Student: The target is quinol monooxygenase YgiN from Chloroflexota, possibly just one domain of it.

Target sequence: METHVIIGFKIKPDQVDKFTTHIKKIIPDTRSFEGCIDVGFYFNSDDENDLVVFESWESRAHYEKYFAWRTETGALGAIASYLDDEPSIRYLTKSDI

Starting antibody Fv, with its heavy chain (HC) and light chain (LC) each numbered sequentially: VH: QVQLQESGPGLVKPSETLSLTCTVSGSSLNNYFWHWVRQPPGKGLEGLGVIFDSGLAFYNSALMSRVTISKDNSKSQVSLKMSSLTAADTAVYYCARGLWLSGMGVWGQGTTVTVSS VL: DIQMTQSPSSLSASLGDRVTISCSASQGINGLLNWYQQKPDGTVKLLIYYTSKLHSGVPSRFSGSGSGTDYTLTISSLQPEDIATYYCQQSLRNIITFGGGTKLEIK

Tutor: All structures and mutation effects here are computed predictions, not measurements.

Student: The first design is HC Asn31Leu + Asp53Gln. Asn31 hydrogen-bonds to target Arg60 and touches Tyr91, while Asp53 forms a salt bridge with Arg60 but lies near the like-charged Glu64. Is this bad news for binding?

Tutor: No, the predicted news is neutral, so the parent, our best design so far, stays. Leu31 loses contact, but Gln53 and the HC Asn30 backbone hydrogen-bond to Arg60. Relief from repulsion near Glu64 may offset the lost salt bridge.

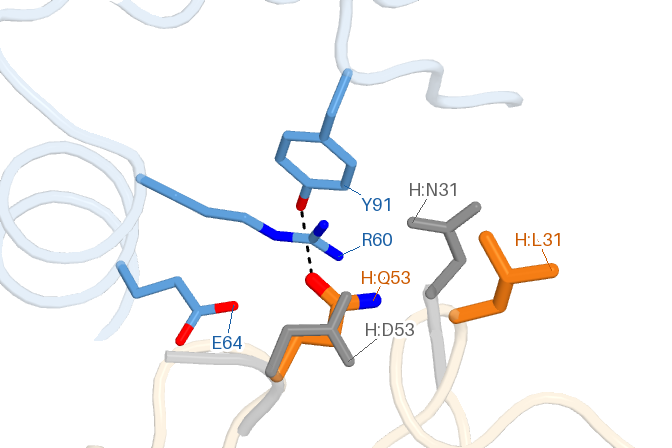
HC Asp53Gln + Asn31Leu near target Arg60, Glu64 and Tyr91, with old side chains gray, new ones orange and target residues blue. In every panel, a dashed line is a polar contact in that particular model; the discussion ignores those that don't recur across predictions.

Student: In CDR-L3, Arg93 touches target Glu72, and Asn94 lies against Ala68, Thr71 and Glu72, hydrogen-bonding to Ala68 and Glu72. After LC Arg93Leu + Asn94Val, how well does the antibody bind?

Tutor: Probably about as well as before. Both replacements touch the same residues, and Val94 keeps a backbone hydrogen bond to Glu72. Asparagine's side-chain bonds therefore look dispensable.

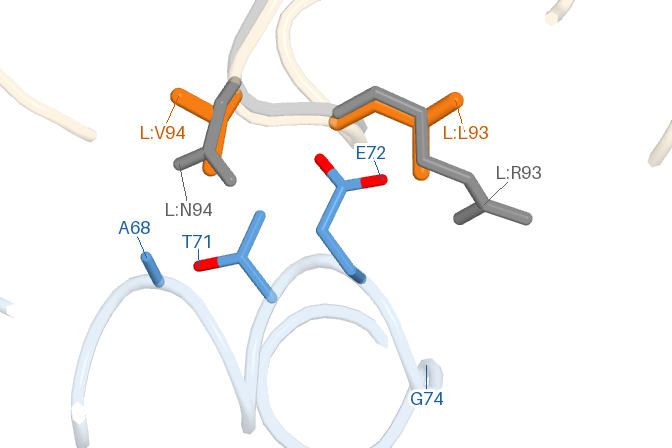
LC Asn94Val + Arg93Leu beside target Ala68, Thr71 and Glu72.

Student: In CDR-H3, Trp100 nestles among target Phe67, Leu76, Ala80, Leu83 and Pro87, and both it and Ser102 hydrogen-bond to Glu86. Is HC Trp100Val + Ser102His expected to increase affinity?

Tutor: No, a large decrease is expected, and the antibody can no longer be placed reliably. Valine is probably too small for that hydrophobic patch, and histidine may crowd Glu86, though their effects can't be separated.

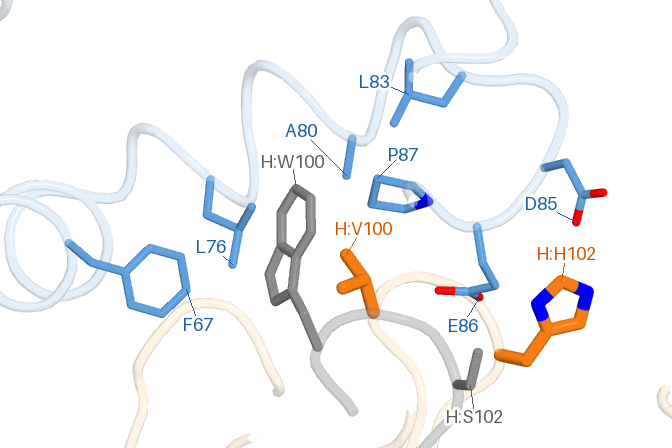
HC Trp100Val + Ser102His with target Phe67, Leu76, Leu83, Glu86 and Pro87.

Student: HC Phe52 rests against target Glu64, Phe67 and Ala68, while LC Leu92 grazes Thr71 and Gly77. Could HC Phe52Trp + LC Leu92Ile cost some grip?

Tutor: No, the modelled grip stays about the same. Trp52 meets the same partners and Ile92 remains peripheral, while HC Phe33 loses touch with Phe67. The larger ring seems to fit without adding anything.

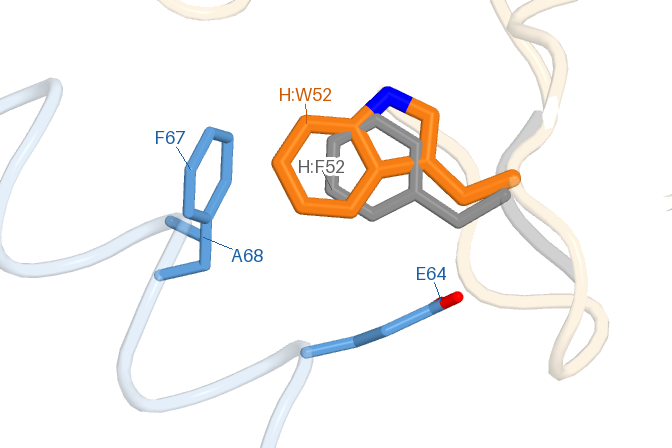
HC Phe52Trp against target Glu64, Phe67 and Ala68.

Student: HC Leu56, in CDR-H2, lies along target Glu64 and Lys65. Does HC Leu56Thr spell trouble?

Tutor: Yes, predicted binding suffers. Thr56 makes no lasting contact. Even charged residues have nonpolar stems, and leucine probably covers these where the shorter threonine cannot.

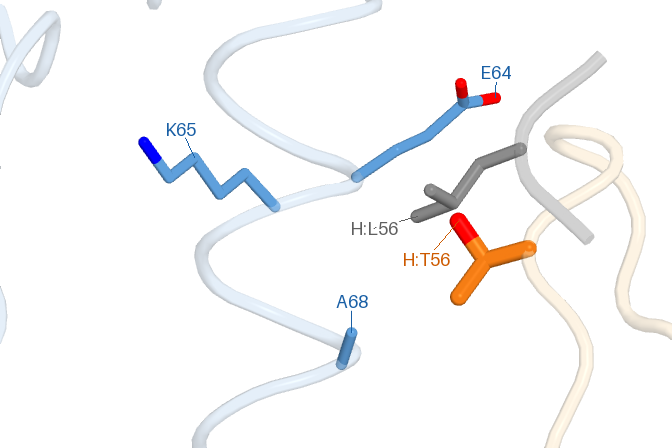
HC Leu56Thr near target Glu64, Lys65 and Ala68.

Student: HC Ser54 touches target Ala61 and hydrogen-bonds to Glu64, and LC Lys53 bonds to the Asp84 backbone. How is binding after HC Ser54Arg + LC Lys53Leu?

Tutor: Probably far weaker, with no dependable arrangement of the complex. Arginine may be too bulky for serine's spot against the helix, and leucine cannot donate lysine's hydrogen bond. Either could be responsible.

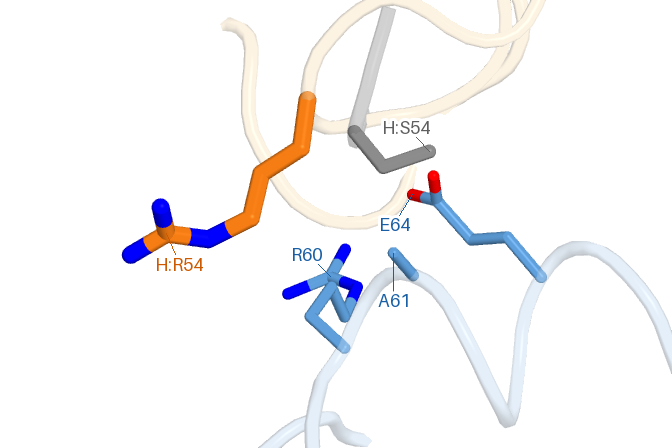
HC Ser54Arg beside target Arg60, Ala61 and Glu64.

Student: LC Asn30, in CDR-L1, touches target Gly77, and Leu92 skims Thr71 and Gly77. Should we expect higher affinity from LC Asn30Asp + Leu92Asn?

Tutor: Yes, an increase is expected, and this becomes the parent. Both positions keep their contacts. LC Tyr50 settles against Ala80 as LC Leu32 eases away, and loses its bond to Leu83. Those shifts don't clearly explain the gain or show which mutation matters.

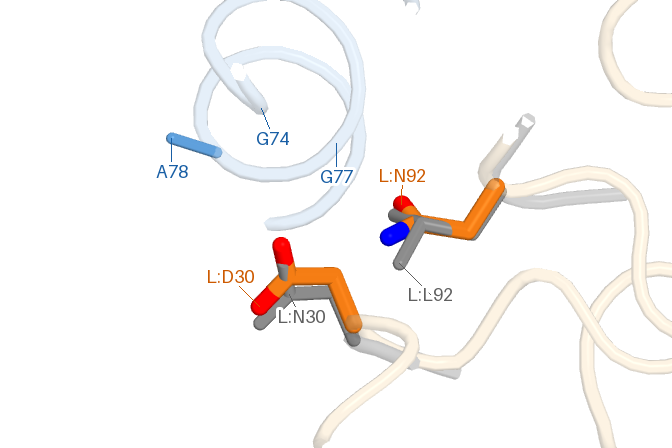
LC Asn30Asp + Leu92Asn near target Gly74, Gly77 and Ala78.

Student: LC Thr51, in CDR-L2, has no steady contact with the target. Could LC Thr51Ala loosen the grip?

Tutor: Yes, the predicted grip loosens. Ala51 makes no contact either, but LC Asp30 gains a bond to the target's Ala78 backbone and LC Asn94 lies less snugly against Glu72. The effect looks indirect, perhaps through loop shape.

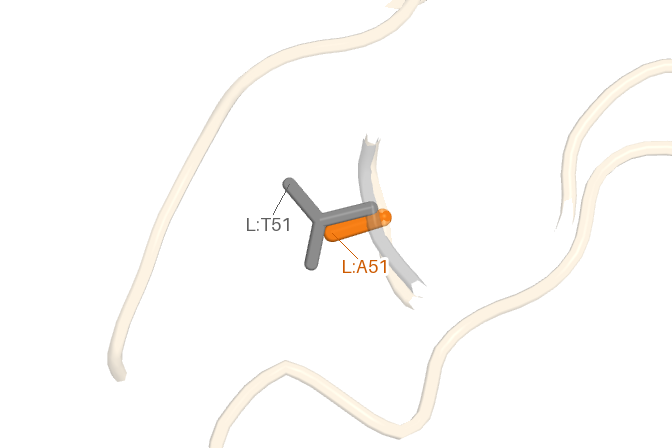
LC Thr51Ala, with no target residue close enough to draw.

Student: HC Phe58 touches target Ala68. HC Leu101 lies against Asp85 and Glu86, with a backbone hydrogen bond to Glu86. Is HC Phe58Leu + Leu101Arg bad news?

Tutor: Yes, binding is predicted to fall. Leu58 hardly reaches Ala68. Arg101 touches Glu86 and Pro87 and bonds to the Asp85 backbone, but forms no salt bridge and loses the bond to Glu86. Either loss might outweigh the new contacts.

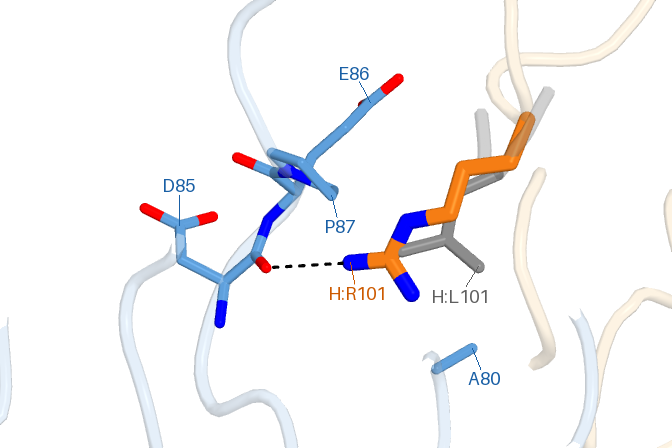
HC Leu101Arg with target Asp85, Glu86 and Pro87.

Student: LC Tyr50 leans on target Ala80 and hydrogen-bonds to the backbones of Ala80 and Ser81. How well does LC Tyr50Thr bind?

Tutor: Probably about as well as the parent, although Thr50 makes no steady contact. Tyrosine's bonds may add little, perhaps because water serves those backbone groups equally well.

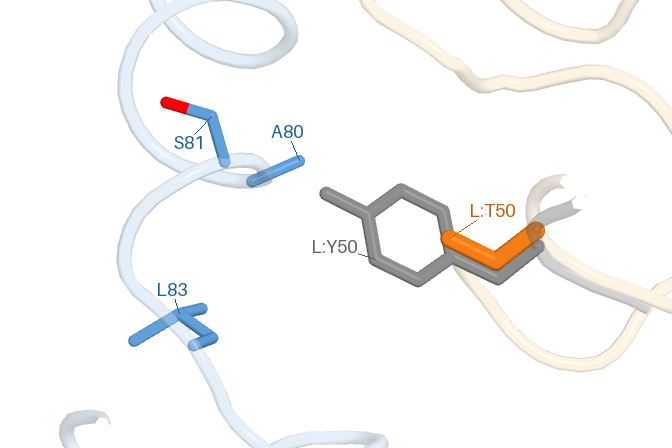
LC Tyr50Thr near target Ala80, Ser81 and Leu83.

Student: HC Leu56 covers target Glu64 and Lys65, and LC Asn92 brushes Thr71 and Gly77. Is HC Leu56Asp + LC Asn92His expected to raise affinity?

Tutor: No, a large drop is expected. Asp56 gains a salt bridge with Lys65, His92 stays marginal, and HC Ser102 loses its backbone bond to Glu86. Histidine may contribute, but as with threonine, giving up leucine's nonpolar cover seems costly, even in exchange for an ion pair.

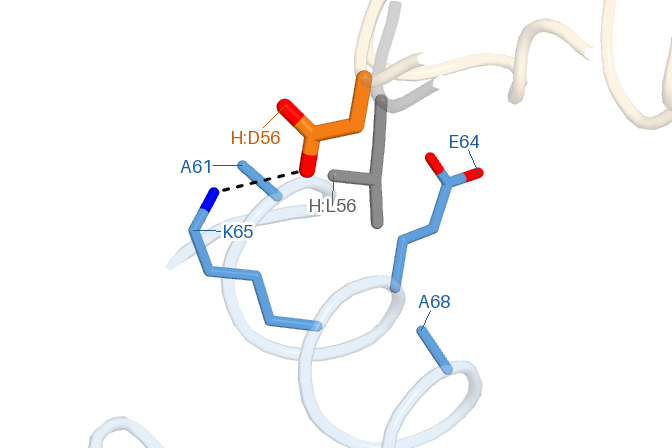
HC Leu56Asp beside target Glu64 and Lys65.

Student: LC Asp30 touches target Gly77, and LC Leu32 only just reaches Gly77 and Ala80. Could LC Asp30Glu + Leu32Ala cost some grip?

Tutor: No, the computed grip holds about steady. Glu30 still meets Gly77, Ala32 loses contact, and LC Tyr50 trades its bond to Ala80 for one to Gly77. This edge seems tolerant of size changes.

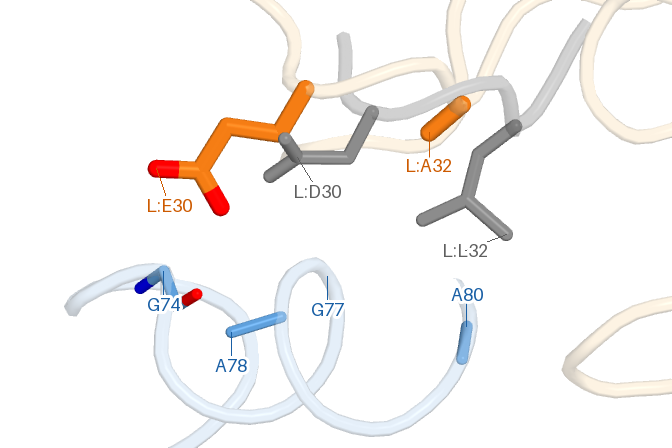
LC Asp30Glu + Leu32Ala near target Gly77, Ala78 and Ala80.

Student: LC Tyr50 bonds to target Ala80 and Ser81, while Asn92 sits loosely by Thr71 and Gly77. Is LC Tyr50Ser + Asn92Asp bad for binding?

Tutor: Yes, modelled binding weakens. Ser50 loses contact and Asp92 stays peripheral. Contacts reshuffle elsewhere, with HC Trp100 reaching target Ile7 and HC Asn31 losing its bond to Arg60. Since threonine was tolerated at 50, the charge at 92 is a suspect, but an unproven one.

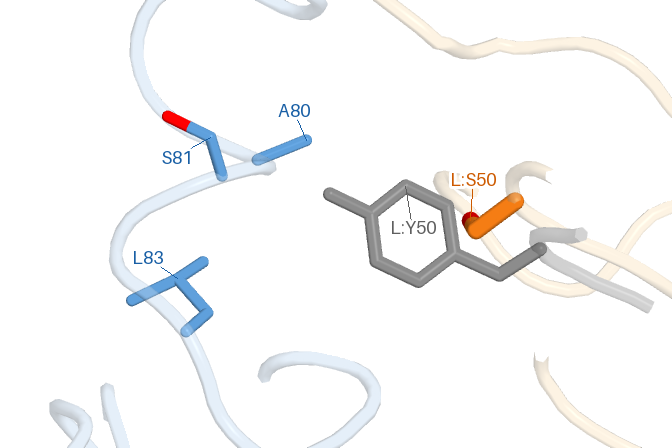
LC Tyr50Ser near target Ala80, Ser81 and Leu83.

Student: HC Leu101 sits against target Asp85 and Glu86. After HC Leu101Met, how well does the antibody bind?

Tutor: Probably better than before, and this is the new parent. Met101 keeps the same partners and the backbone bond to Glu86. No new contact explains the gain, though a flexible, unbranched side chain may fit this loop more comfortably.

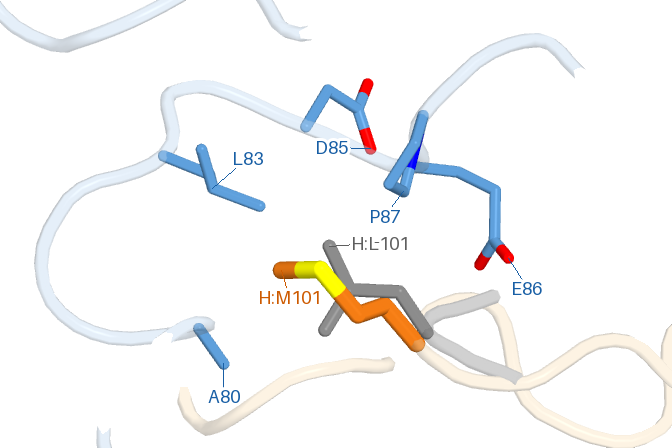
HC Leu101Met with target Asp85, Glu86 and Pro87.

Student: HC Phe33, in CDR-H1, touches target Phe67, and LC Tyr50 rests on Ala80 and bonds to its backbone. Is an affinity gain expected from HC Phe33Trp + LC Tyr50Glu?

Tutor: No, a large loss is expected. Trp33 still meets Phe67, but Glu50 scarcely reaches Ala80. HC Trp100 loses Leu83, and LC Tyr49 and Lys53 lose Asp85. Glutamate may be repelled by the target's acidic Asp84 to Glu86 loop, or the bigger ring may crowd the interface.

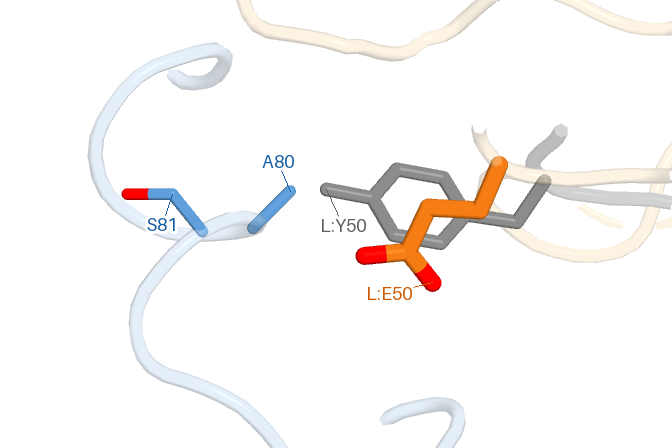
LC Tyr50Glu near target Ala80 and Ser81.

Student: HC Phe33 touches target Phe67, and LC Asn94 contacts Ala68, Thr71 and Glu72, partly through hydrogen bonds. Could HC Phe33Leu + LC Asn94Leu weaken the grip?

Tutor: No, the predicted grip tightens, and both mutations enter the parent. Leu33 makes no steady contact, while Leu94 keeps asparagine's neighbors and the backbone bond to Glu72. Leucine may cover this helix face better than asparagine or valine, or shrinking position 33 may ease crowding.

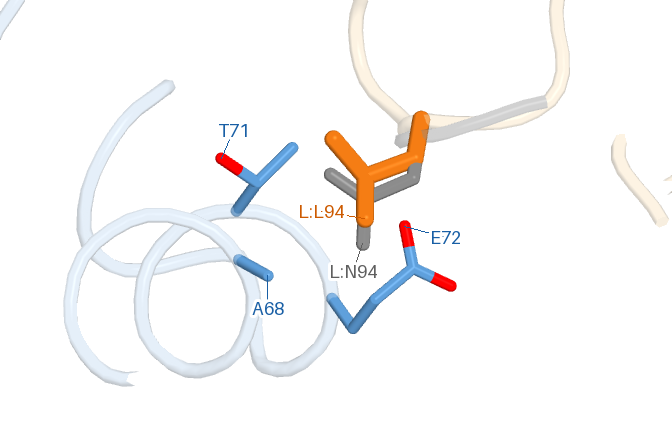
LC Asn94Leu against target Ala68, Thr71 and Glu72.

Student: HC Leu99, in CDR-H3, touches target Glu86. Is HC Leu99Arg bad news?

Tutor: No, it's predicted to be neutral. Arg99 touches Glu86 without forming a salt bridge. HC Trp100 loses its backbone bond to Glu86 while HC Asn31 gains one to target Ile89, which may roughly balance out.

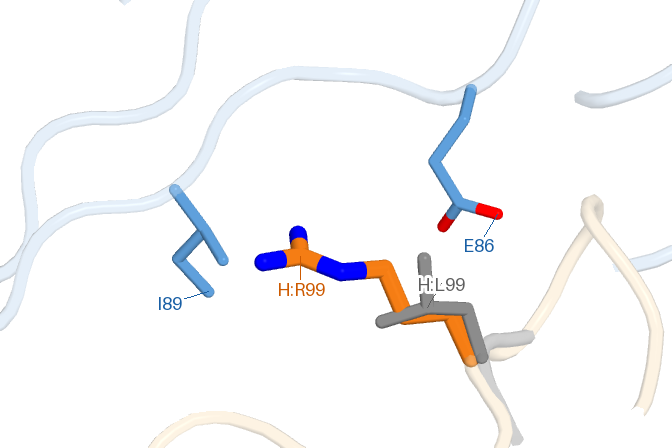
HC Leu99Arg with target Glu86 and Ile89.

Student: LC Tyr49, a framework residue, hydrogen-bonds to target Asp85. How well does the antibody bind after LC Tyr49Ile?

Tutor: Probably less well. Ile49 has no hydroxyl and loses contact. HC Met101 shifts from Asp85 toward Pro87, and HC Trp100 loses Leu83 and its bond to Glu86. Tyrosine likely helps hold this target loop against CDR-H3.

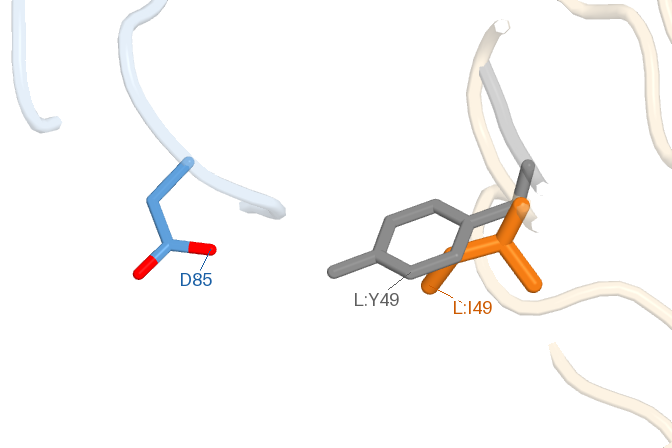
LC Tyr49Ile beside target Asp85.

Student: Which design is best overall?

Tutor: The one carrying HC Phe33Leu + Leu101Met and LC Asn30Asp + Leu92Asn + Asn94Leu. It is predicted to bind far better than the starting antibody, with a confidently modelled interface.

Final sequences: VH: QVQLQESGPGLVKPSETLSLTCTVSGSSLNNYLWHWVRQPPGKGLEGLGVIFDSGLAFYNSALMSRVTISKDNSKSQVSLKMSSLTAADTAVYYCARGLWMSGMGVWGQGTTVTVSS VL: DIQMTQSPSSLSASLGDRVTISCSASQGIDGLLNWYQQKPDGTVKLLIYYTSKLHSGVPSRFSGSGSGTDYTLTISSLQPEDIATYYCQQSNRLIITFGGGTKLEIK

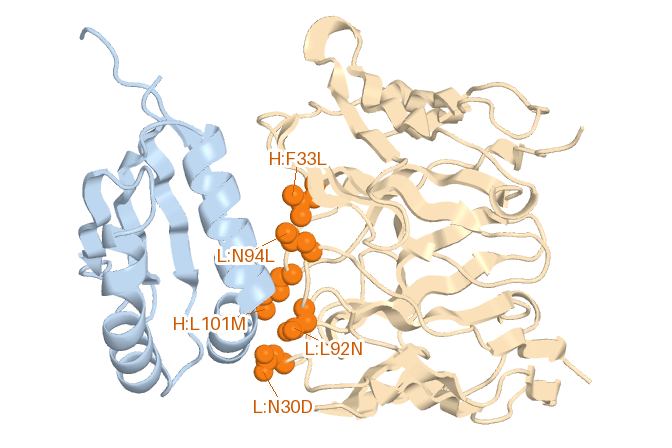
The final complex, with the target pale blue, the antibody pale orange and side chains that differ from the start as orange spheres.

Student: So what does this target want from a binder?

Tutor: The predictions favor a large aromatic, HC Trp100, in the patch formed by target Phe67, Leu76, Ala80, Leu83 and Pro87. At the acidic loop beside it, they favor flexible methionine at HC 101 and hydrogen bonds from HC Ser102 to Glu86, LC Tyr49 to Asp85 and LC Lys53 to the Asp84 backbone.

Along the target helix from Arg60 to Glu72, they favor nonpolar cover from an aromatic at HC 52, HC Leu56 and Phe58, and LC Leu94, with small, polar HC Ser54 at Glu64. The best design also has HC Leu33, LC Asp30 and LC Asn92, though these, like LC Leu94, arrived in pairs and can't be credited individually.

They argue against short polar residues at HC 56 and against LC Thr51Ala or Tyr49Ile. With less certainty, since the evidence comes from paired mutations, avoid shrinking HC 100, enlarging HC 54 or 102, or putting an acid at LC 50. Placing arginine or aspartate beside an opposite charge brings no predicted gain in these designs, so fit appears to matter more than added ion pairs.